Engineer: The target is a putative Se/S carrier protein-like domain-containing protein from Enterococcus: MVKEWLIVTFETEYDALHFSNLCKQAKLEGRLMPIPRKLSAGCGISWRAEPELESAIQVLIQQHSTDLSCEVVKINL

The starting binder is an antibody Fv: VH: QVQLVQSGAEVKKPGASVKVSCKASGYTFTDSLIHWVRQAPGQGLEWMGRISFKKGTIKYAPRLQDRVTMTRDTSTSTVYMELSSLRSEDTAVYYCARSYGFDVMGYWGQGTTVTVSS VL: DVVMTQSPLSLPVTLGQPASISCKSSQSSPEFDGYSLLHWFQQRPGQSPRRLIYKTSNRDSGVPDRFSGSGSGTDFTLKISRVEAEDVGVYYCMQEGHKSYTFGQGTRLEIK

The two are predicted to dock like this:
């Protein structure tokens, strides 16, 4: 069955690694993985998590708005 | 396989502008980043900026941001770099290079020599 | 801004001997699974640059195993275990940073 996921996409691997480290520090569960075919970005990796983390992820992004460049989407995979 | 083919050599006067093209071919054009890197005679590599091929998002090196403009034409798989108000110190070989996925600057164009002289 | 400092800038080497090139960054980048976004490029005389090593220690396809990269934090090294004539050229490290890319000044490797 199709499942909804929270996906964060990046323009660079630097952004992806920085984001992943910030999530680890905040104990937000998710993982880096190849970007899904339905999406496109400059970087070939994305961060995937359960959709329920969206509010926490948006707060994290806002706190780091000067040193993160990323987009958040929810998609069915 | 990915190929990056650049436009030919240019000779310019100080104060003019130059526009160099870089045409990409091969699979996977969509979210590539195309970088521009220049190399003055006998000198090292200097990153000038990059443009995302699909979205057109741009970052310029701060030292050059007032004089460099990058554009792209997705229908021809081509990116352009224009450098204005040319000075003699802009004499260099200008390279384009592609990043995609995990592949950072893995493919380079052949280079375009730009000579700025009186 | 990030500054990448290479040493030595000139490296004459006898054929068959090892060579070692140092690259130091003024700022570290994020690490993941023991790698940093530090890459090495080779430019042979008259040619475009070519990537040799990506993400600290991973050899690109077609790069001989005599090339190896190592390091972490701000200190990185490229080693050639046995220099061959085809290795002549200039070697650059490059660090990915926040929305920028910084090359070292280059190390010219020559056969003496």
């Amino acid at each position: 069955m199709v499942k909804e996921w929270l996906i964060v996409t990046f323009e660079t691997e630097y952004d992806a690694l920085h984001f992943s480290n910030l999530c680890k520090q905040a104990k937000l569960e998710g993982r880096l993985m190849p970007i899904p075919r339905k999406l496109s970005a400059g970087c070939g990796i994305s961060w995937r998590a359960e959709p329920e983390l969206e509010s926490a992820i948006q707060v994290l992004i806002q706190q780091h708005s000067t040193d993160l460049s990323c987009e958040v989407v929810k998609i069915n995979l | 396989q990915v190929q990056l083919v650049q436009s030919g050599a240019e000779v310019k006067k100080p104060g003019a502008s130059v526009k160099v093209s870089c045409k990409a071919s091969g699979y996977t054009f969509t979210d590539s980043l195309i970088h521009w890197v220049r190399q003055a005679p006998g000198q090292g590599l200097e990153w000038m900026g990059r443009i995302s091929f699909k979205k057109g998002t741009i970052k310029y090196a701060p030292r050059l941001q007032d004089r460099v403009t990058m554009t792209r034409d997705t229908s021809t798989s081509t990116v352009y770099m224009e450098l204005s108000s040319l000075r003699s110190e802009d004499t260099a070989v200008y390279y384009c290079a592609r990043s995609y996925g995990f592949d950072v600057m893995g493919y380079w164009g052949q280079g375009t020599t730009v000579t700025v002289s009186s | 801004d990030v500054v990448m400092t290479q040493s030595p800038l000139s490296l004459p080497v006898t054929l068959g001997q090892p060579a070692s090139i140092s690259c130091k960054s003024s700022q570290s980048s994020p690490e993941f699974d023991g790698y940093s976004l530090l890459h090495w490029f080779q430019q042979r005389p008259g040619q475009s640059p070519r990537r040799l090593i990506y993400k600290t220690s991973n050899r690109d396809s077609g790069v001989p195993d005599r090339f190896s990269g190592s390091g972490s934090g701000t200190d990185f090294t490229l080693k050639i275990s046995r220099v061959e004539a085809e290795d002549v050229g200039v070697y650059y490290c490059m660090q990915e940073g926040h929305k920028s890319y910084t090359f070292g000044q280059g190390t010219r490797l020559e056969i003496k």

Where does it sit?

Analyst: Every structure and effect on binding here comes from computation rather than experiment. H: and L: mark the heavy and light chains, each numbered sequentially, and residues without a prefix are the target's.

The heavy chain meets the loop at S40, A41 and G42, and forms salt bridges from H:R50 to E11 and from H:K55 to E71. The light chain covers the helix carrying E13, Y14, L17 and H18, and reaches target L32 and D67.

Engineer: The first trial is H:G101R, in CDR-H3. What happens?

Analyst: The modelled interaction gets stronger. Glycine only grazes C43 and G44, whereas arginine rests against G44 and forms a main-chain hydrogen bond with the G42 backbone. That bond needs no positive charge, so the benefit may come partly from a less flexible loop. This becomes the working design, the base for further swaps.

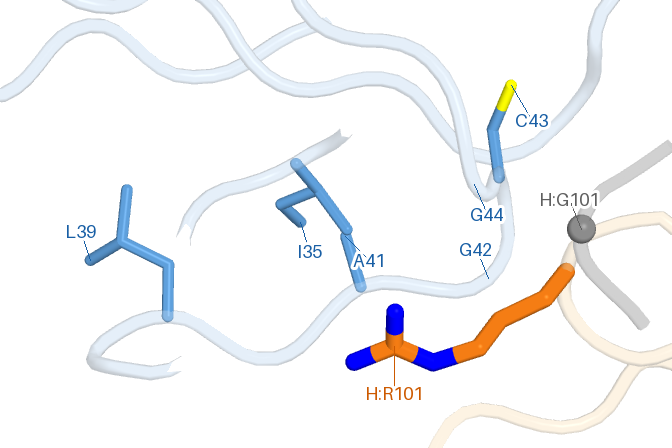
H:G101R beside the target loop from L39 to G44, with the old side chain gray, the new one orange and target residues blue. Only one of the repeated predictions is pictured each time, with dashes for its possible hydrogen bonds; the text goes by what most predictions agree on, which may be fewer bonds.

Engineer: What about L:F32Y, in CDR-L1?

Analyst: The prediction is essentially unchanged. Either ring lies against target L17 and L32, and the added hydroxyl finds no evident partner. The working design keeps phenylalanine.

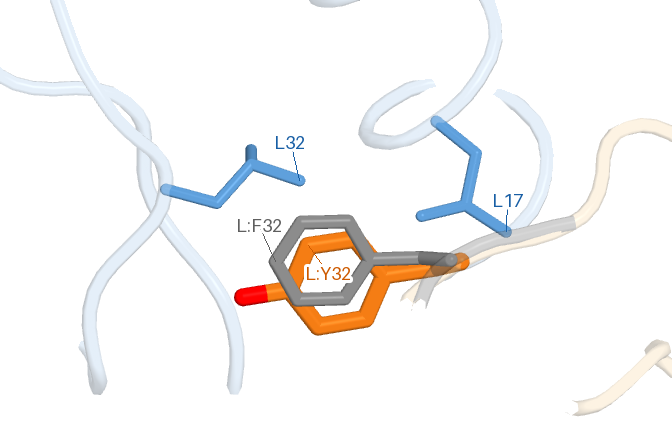
L:F32Y with target L17 and L32.

Engineer: How do H:V104Q and L:P30L fare together?

Analyst: They come out ahead in the prediction, and both are kept. H:V104 has no lasting contact, while glutamine's longer, polar side chain hydrogen-bonds to the G42 backbone. L:L30 retains proline's contacts with Y14 and L17 and adds H18. Nearby, H:D31 gains a backbone bond to G42 and H:Y100 settles against S40. Either swap could supply the gain.

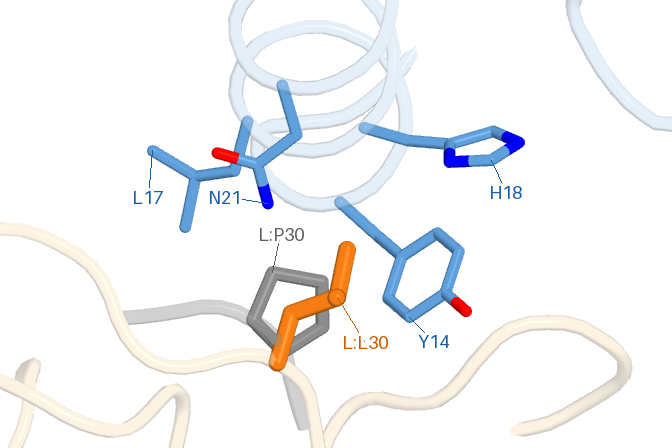
L:P30L with target Y14, L17, H18 and N21.

Engineer: And H:L33I, in CDR-H1, with L:L30F?

Analyst: The pair is predicted to be tolerated, with no gain, so neither is kept. Isoleucine touches E11 as leucine does. L:F30 holds L17 and H18 but gives up Y14, while L:F32 trades target L32 for N21 and L:Y35 reaches L17. The contacts seem to be redistributed rather than improved.

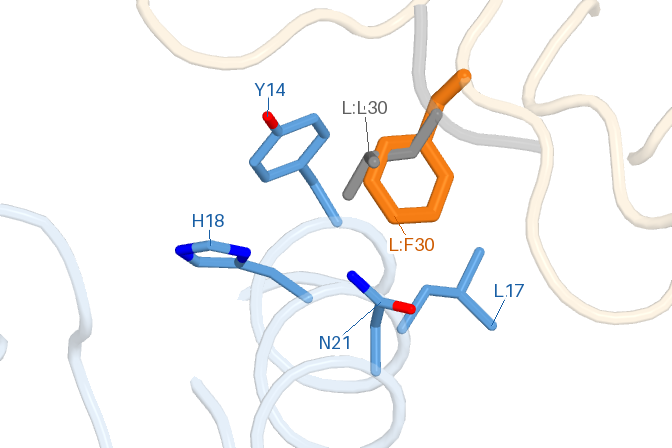
L:L30F with target Y14, L17, H18 and N21.

Engineer: Suppose H:L33I comes with H:Q104P.

Analyst: The modelled interaction gets weaker, and the working design stands. H:I33 still meets E11, but proline has no side-chain donor to replace glutamine's hydrogen bond to G42. That loss is the likelier cause, though proline may also constrain the loop unfavorably.

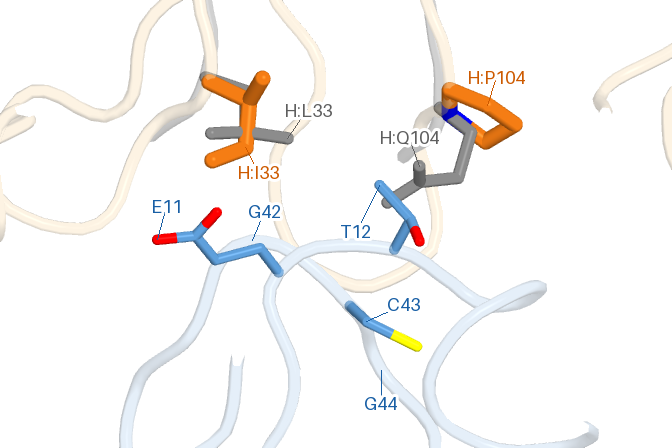
H:L33I and H:Q104P with target E11, T12 and G42 to G44.

Engineer: And H:L33I with H:S52N, in CDR-H2?

Analyst: This combination is predicted to be advantageous, and both swaps carry forward. Serine hardly reaches E11, whereas asparagine lies against it and forms a hydrogen bond, its amide being a suitable donor for a carboxylate. H:I33 keeps E11 and adds G42. The new bond is a plausible explanation, but the trial does not separate the swaps.

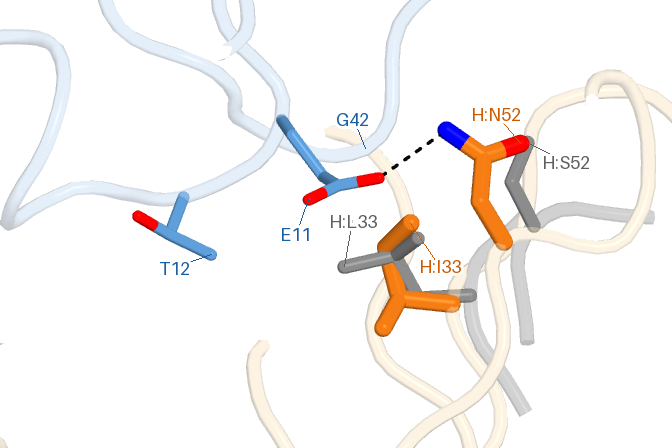
H:L33I and H:S52N with target E11, T12 and G42.

Engineer: What does H:Y100P do alongside L:H98S, in CDR-L3?

Analyst: The design falls far behind in the prediction and is set aside. Proline loses tyrosine's contact with S40, and serine keeps histidine's contact with Y14 but no longer reaches D67. H:D31 also lets go of A41 and G42. Although H:K54 gains a bond to S40, the fit around that target loop appears disturbed.

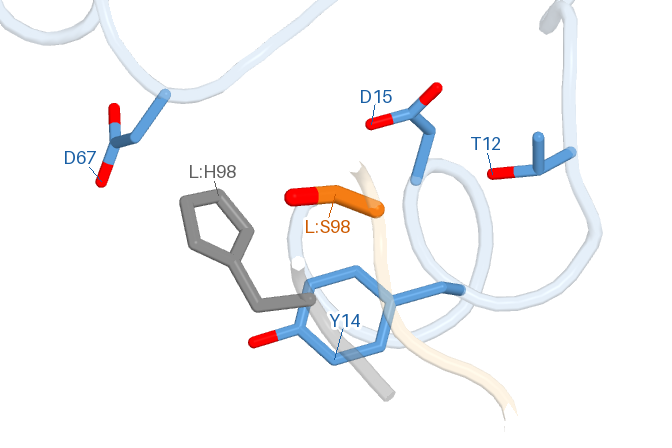
L:H98S with target T12, Y14, D15 and D67.

Engineer: How about H:I33L with H:R101Y?

Analyst: The modelled interaction gets much weaker, so neither stays. In the working design, H:R101 now bonds through its side chain to the L39 backbone, and through its main chain to A41, G42 and G44. Tyrosine leans on I35 and G44 but retains only the G42 bond, while H:L33 loses touch with G42. Ring packing seems a poor substitute for that hydrogen-bond network.

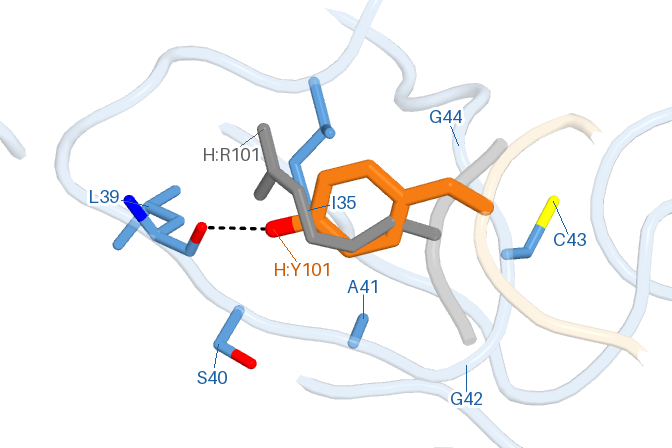
H:R101Y with target I35 and L39 to G44.

Engineer: What does L:F32Y do in the current working design?

Analyst: It comes out level in the prediction again. Tyrosine covers target L17 and L32 just as phenylalanine does, and the swap is not adopted.

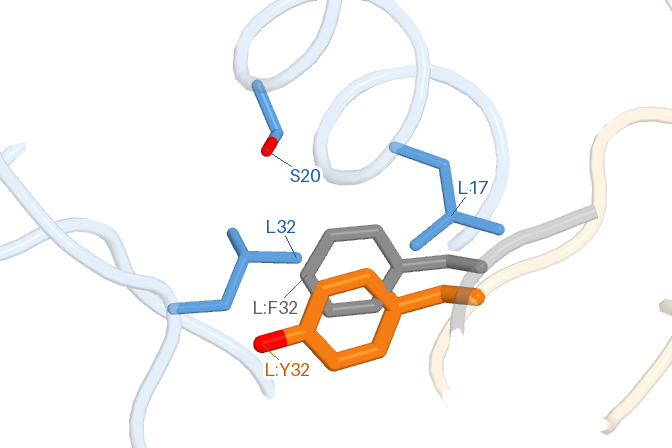
L:F32Y with target L17, S20 and L32.

Engineer: And when H:K55R, L:F32Y and L:H98K come together?

Analyst: The modelled interaction gets stronger, and all three enter the working design. H:R55 preserves lysine's packing and salt bridge with E71, and L:Y32 preserves the ring contacts. L:K98 still touches Y14 and D67 but adds a salt bridge to D67, lysine being more reliably charged than histidine. That bridge may explain the gain, though it is not tested alone.

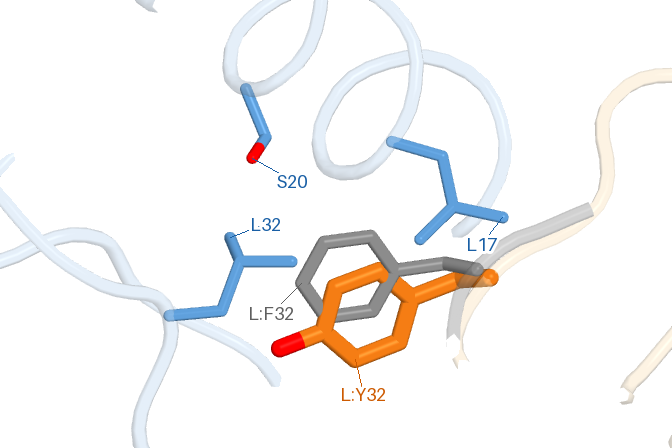
L:F32Y beside target L17, S20 and L32.

Engineer: What about H:R101I by itself?

Analyst: It is predicted to be severely damaging, and arginine stays. The variant cannot be placed reliably on the target, so its contacts are unknown. Isoleucine cannot make arginine's side-chain bond to L39, and its branching near the backbone might disrupt the main-chain bonds to A41, G42 and G44.

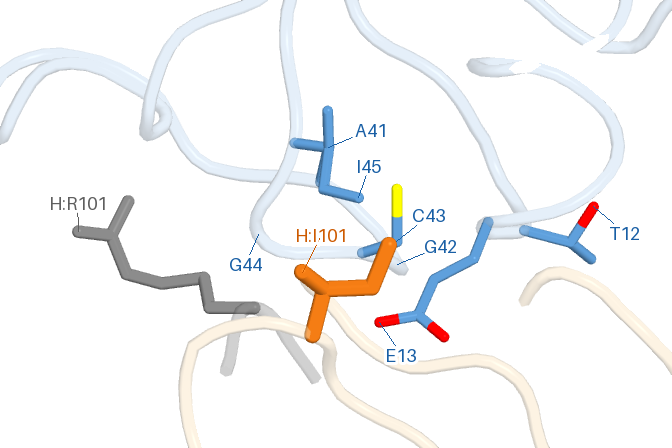
H:R101I laid onto the earlier design's pose, with target T12, E13 and A41 to I45.

Engineer: The next trial combines H:R50Y, L:G97I and L:K98L. How does it fare?

Analyst: It comes out ahead in the prediction and becomes the working design. In CDR-H2, tyrosine replaces arginine's salt bridge to E11 with a hydrogen bond and close packing, while still touching T12. L:L98 keeps Y14 but gives up D67, and L:I97, like glycine, only brushes Y14.

Meanwhile, the unchanged L:K99 gains salt bridges to E11 and D15. Removing neighboring positive charges may let that lysine engage the acidic patch, but no single swap can be credited.

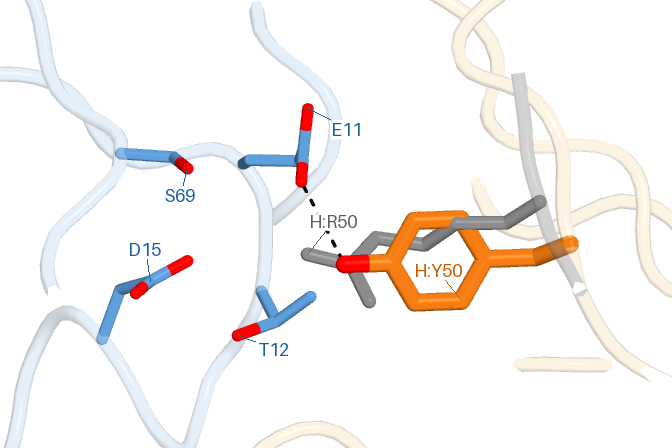
H:R50Y with target E11, T12, D15 and S69.

Engineer: What follows from H:F102S, L:I97G and L:L98P?

Analyst: A much weaker modelled interaction, so none is kept. The H:F102 ring lies against P34, I35 and G44, whereas serine merely skims G44. The swapped light-chain positions meet Y14 much as before, although L:E96 loses its packing there. Uncovering the nonpolar P34 and I35 is a likely cost, and glycine and proline may also reshape CDR-L3.

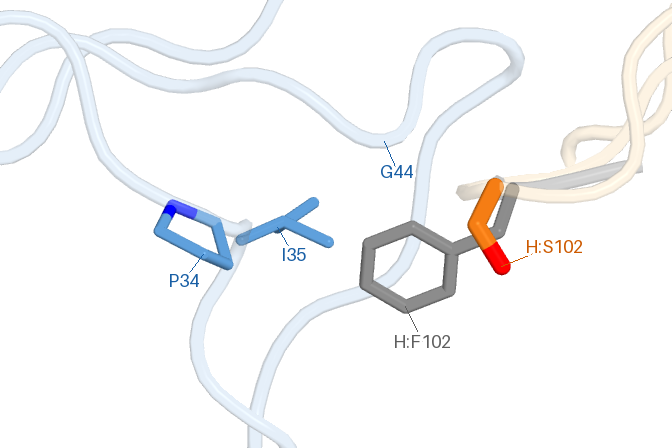
H:F102S with target P34, I35 and G44.

Engineer: And H:Y100A, H:Q104N and L:L30M?

Analyst: They land far behind in the prediction and are dropped. Alanine loses the ring's contact with S40. Asparagine, shorter than glutamine, bonds to E13 instead of G42 and leaves C43. Between them, H:R101 loses its backbone bonds to A41 and G42. Methionine keeps leucine's helix contacts, which suggests the trouble lies in CDR-H3.

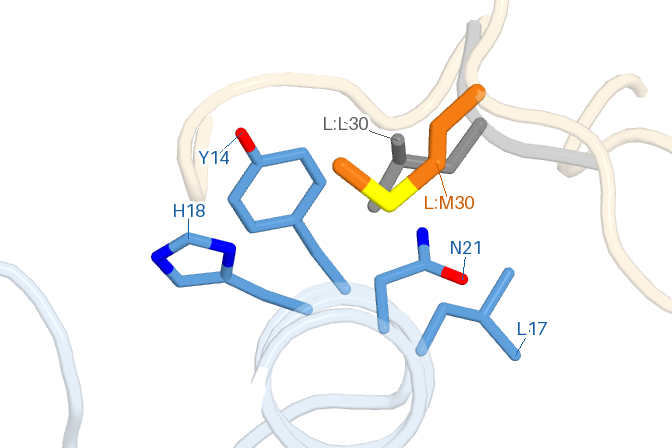
L:L30M with target Y14, L17, H18 and N21.

Engineer: How about H:F102S with H:Q104T and H:G106A?

Analyst: That set is predicted to be heavily damaging, and the working design stands. Serine exchanges the ring's packing for glancing contacts around E13 and C43 to I45. Threonine keeps none of glutamine's contacts with E13, G42 and C43, and neither H:G106 nor H:A106 engages the target steadily. H:D31 and H:Y100 also lose their packing against S40, so the disruption seems to spread.

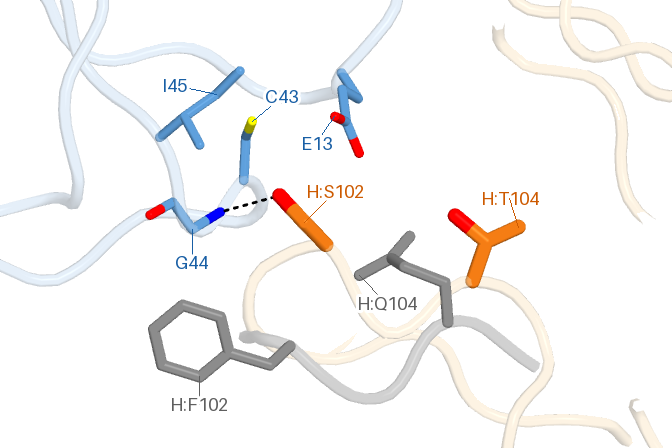
H:F102S and H:Q104T with target E13 and C43 to I45, the old binder laid onto the new pose.

Engineer: What do H:Y100E and L:Y32H do?

Analyst: The modelled interaction gets weaker, and neither is retained. Glutamate only skirts S40, A41 and G42, where tyrosine sits against S40, and H:Q104 slips off C43. Histidine still meets target L17 and L32, though its more polar ring may suit those leucines less well.

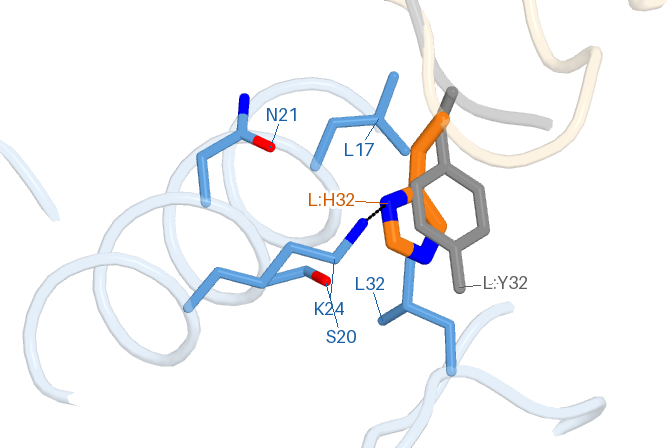
L:Y32H with target L17, S20, N21, K24 and L32.

Engineer: And L:L30V with L:L37I, both in CDR-L1?

Analyst: They come out behind in the prediction, so both leucines stay. The shorter valine keeps L17 but loses Y14 and H18. Isoleucine keeps E13 and L17 but also loses Y14. The salt bridge from L:K55 to E13 disappears, and new hydrogen bonds to E13 and T12 apparently do not compensate. Reach and shape seem to matter here as well as hydrophobicity.

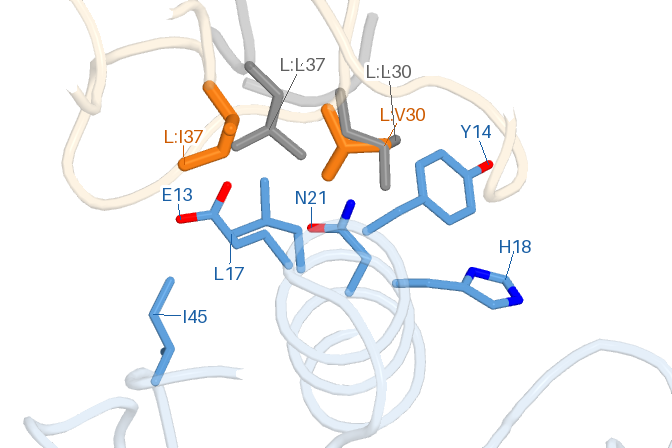
L:L30V and L:L37I with target E13, Y14, L17 and H18.

Engineer: What about H:Y50E with H:Y100L?

Analyst: The modelled interaction gets far weaker, and both are discarded. Glutamate replaces tyrosine's hydrogen bond and packing with a negative charge next to E11, which probably repels it. Leucine makes only faint contact around S40, where the ring rests, and H:R101 loses S40 too. Both swaps may contribute.

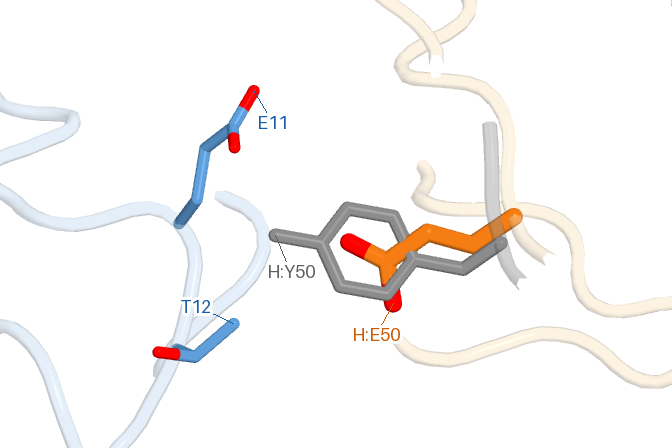
H:Y50E with target E11 and T12.

Engineer: Which design is best overall?

Analyst: The working design from the twelfth trial, which has a confidently modelled interface and comes out far ahead of the start in the prediction. It carries H:L33I, H:R50Y, H:S52N, H:K55R, H:G101R, H:V104Q, L:P30L, L:F32Y, L:G97I and L:H98L.

Its sequence is: VH: QVQLVQSGAEVKKPGASVKVSCKASGYTFTDSIIHWVRQAPGQGLEWMGYINFKRGTIKYAPRLQDRVTMTRDTSTSTVYMELSSLRSEDTAVYYCARSYRFDQMGYWGQGTTVTVSS VL: DVVMTQSPLSLPVTLGQPASISCKSSQSSLEYDGYSLLHWFQQRPGQSPRRLIYKTSNRDSGVPDRFSGSGSGTDFTLKISRVEAEDVGVYYCMQEILKSYTFGQGTRLEIK

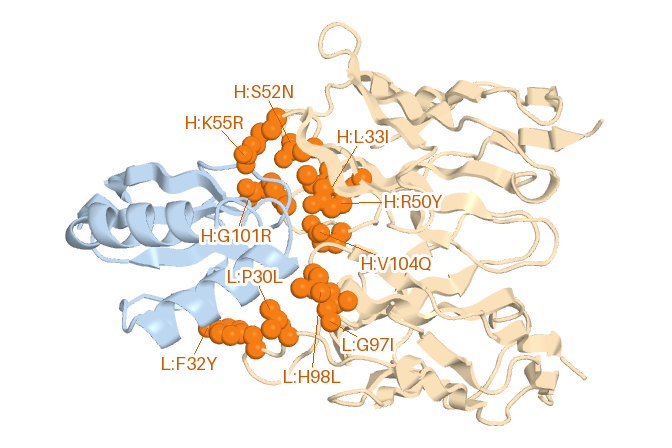
The whole final complex, with the target pale blue, the binder pale orange and side chains that differ from the start as orange spheres.

Engineer: So what does this target want from a binder?

Analyst: The predictions favor a CDR-H3 that hydrogen-bonds to the target backbone between L39 and G44. H:R101 has the clearest support, because single swaps isolate it. Combined swaps suggest keeping aromatic rings at H:Y100, against S40, and H:F102, against P34 and I35, with the long amide of H:Q104 reaching G42.

Around E11, they favor hydrogen-bond donors at H:Y50, H:N52 and H:T57, with L:K99 pairing with E11 and D15, and L:K55 with E13. Along the helix, they favor L:L30 and L:L37 over Y14 and L17, and either L:F32 or L:Y32 against target L17 and L32.

Designs fare worse in the predictions when they replace H:R101, put proline or smaller residues at the neighboring CDR-H3 contacts, bring an acid beside E11, or exchange both CDR-L1 leucines for side chains branched near the backbone. Most of those warnings rest on grouped swaps, so they apply more firmly to the combinations than to any one residue.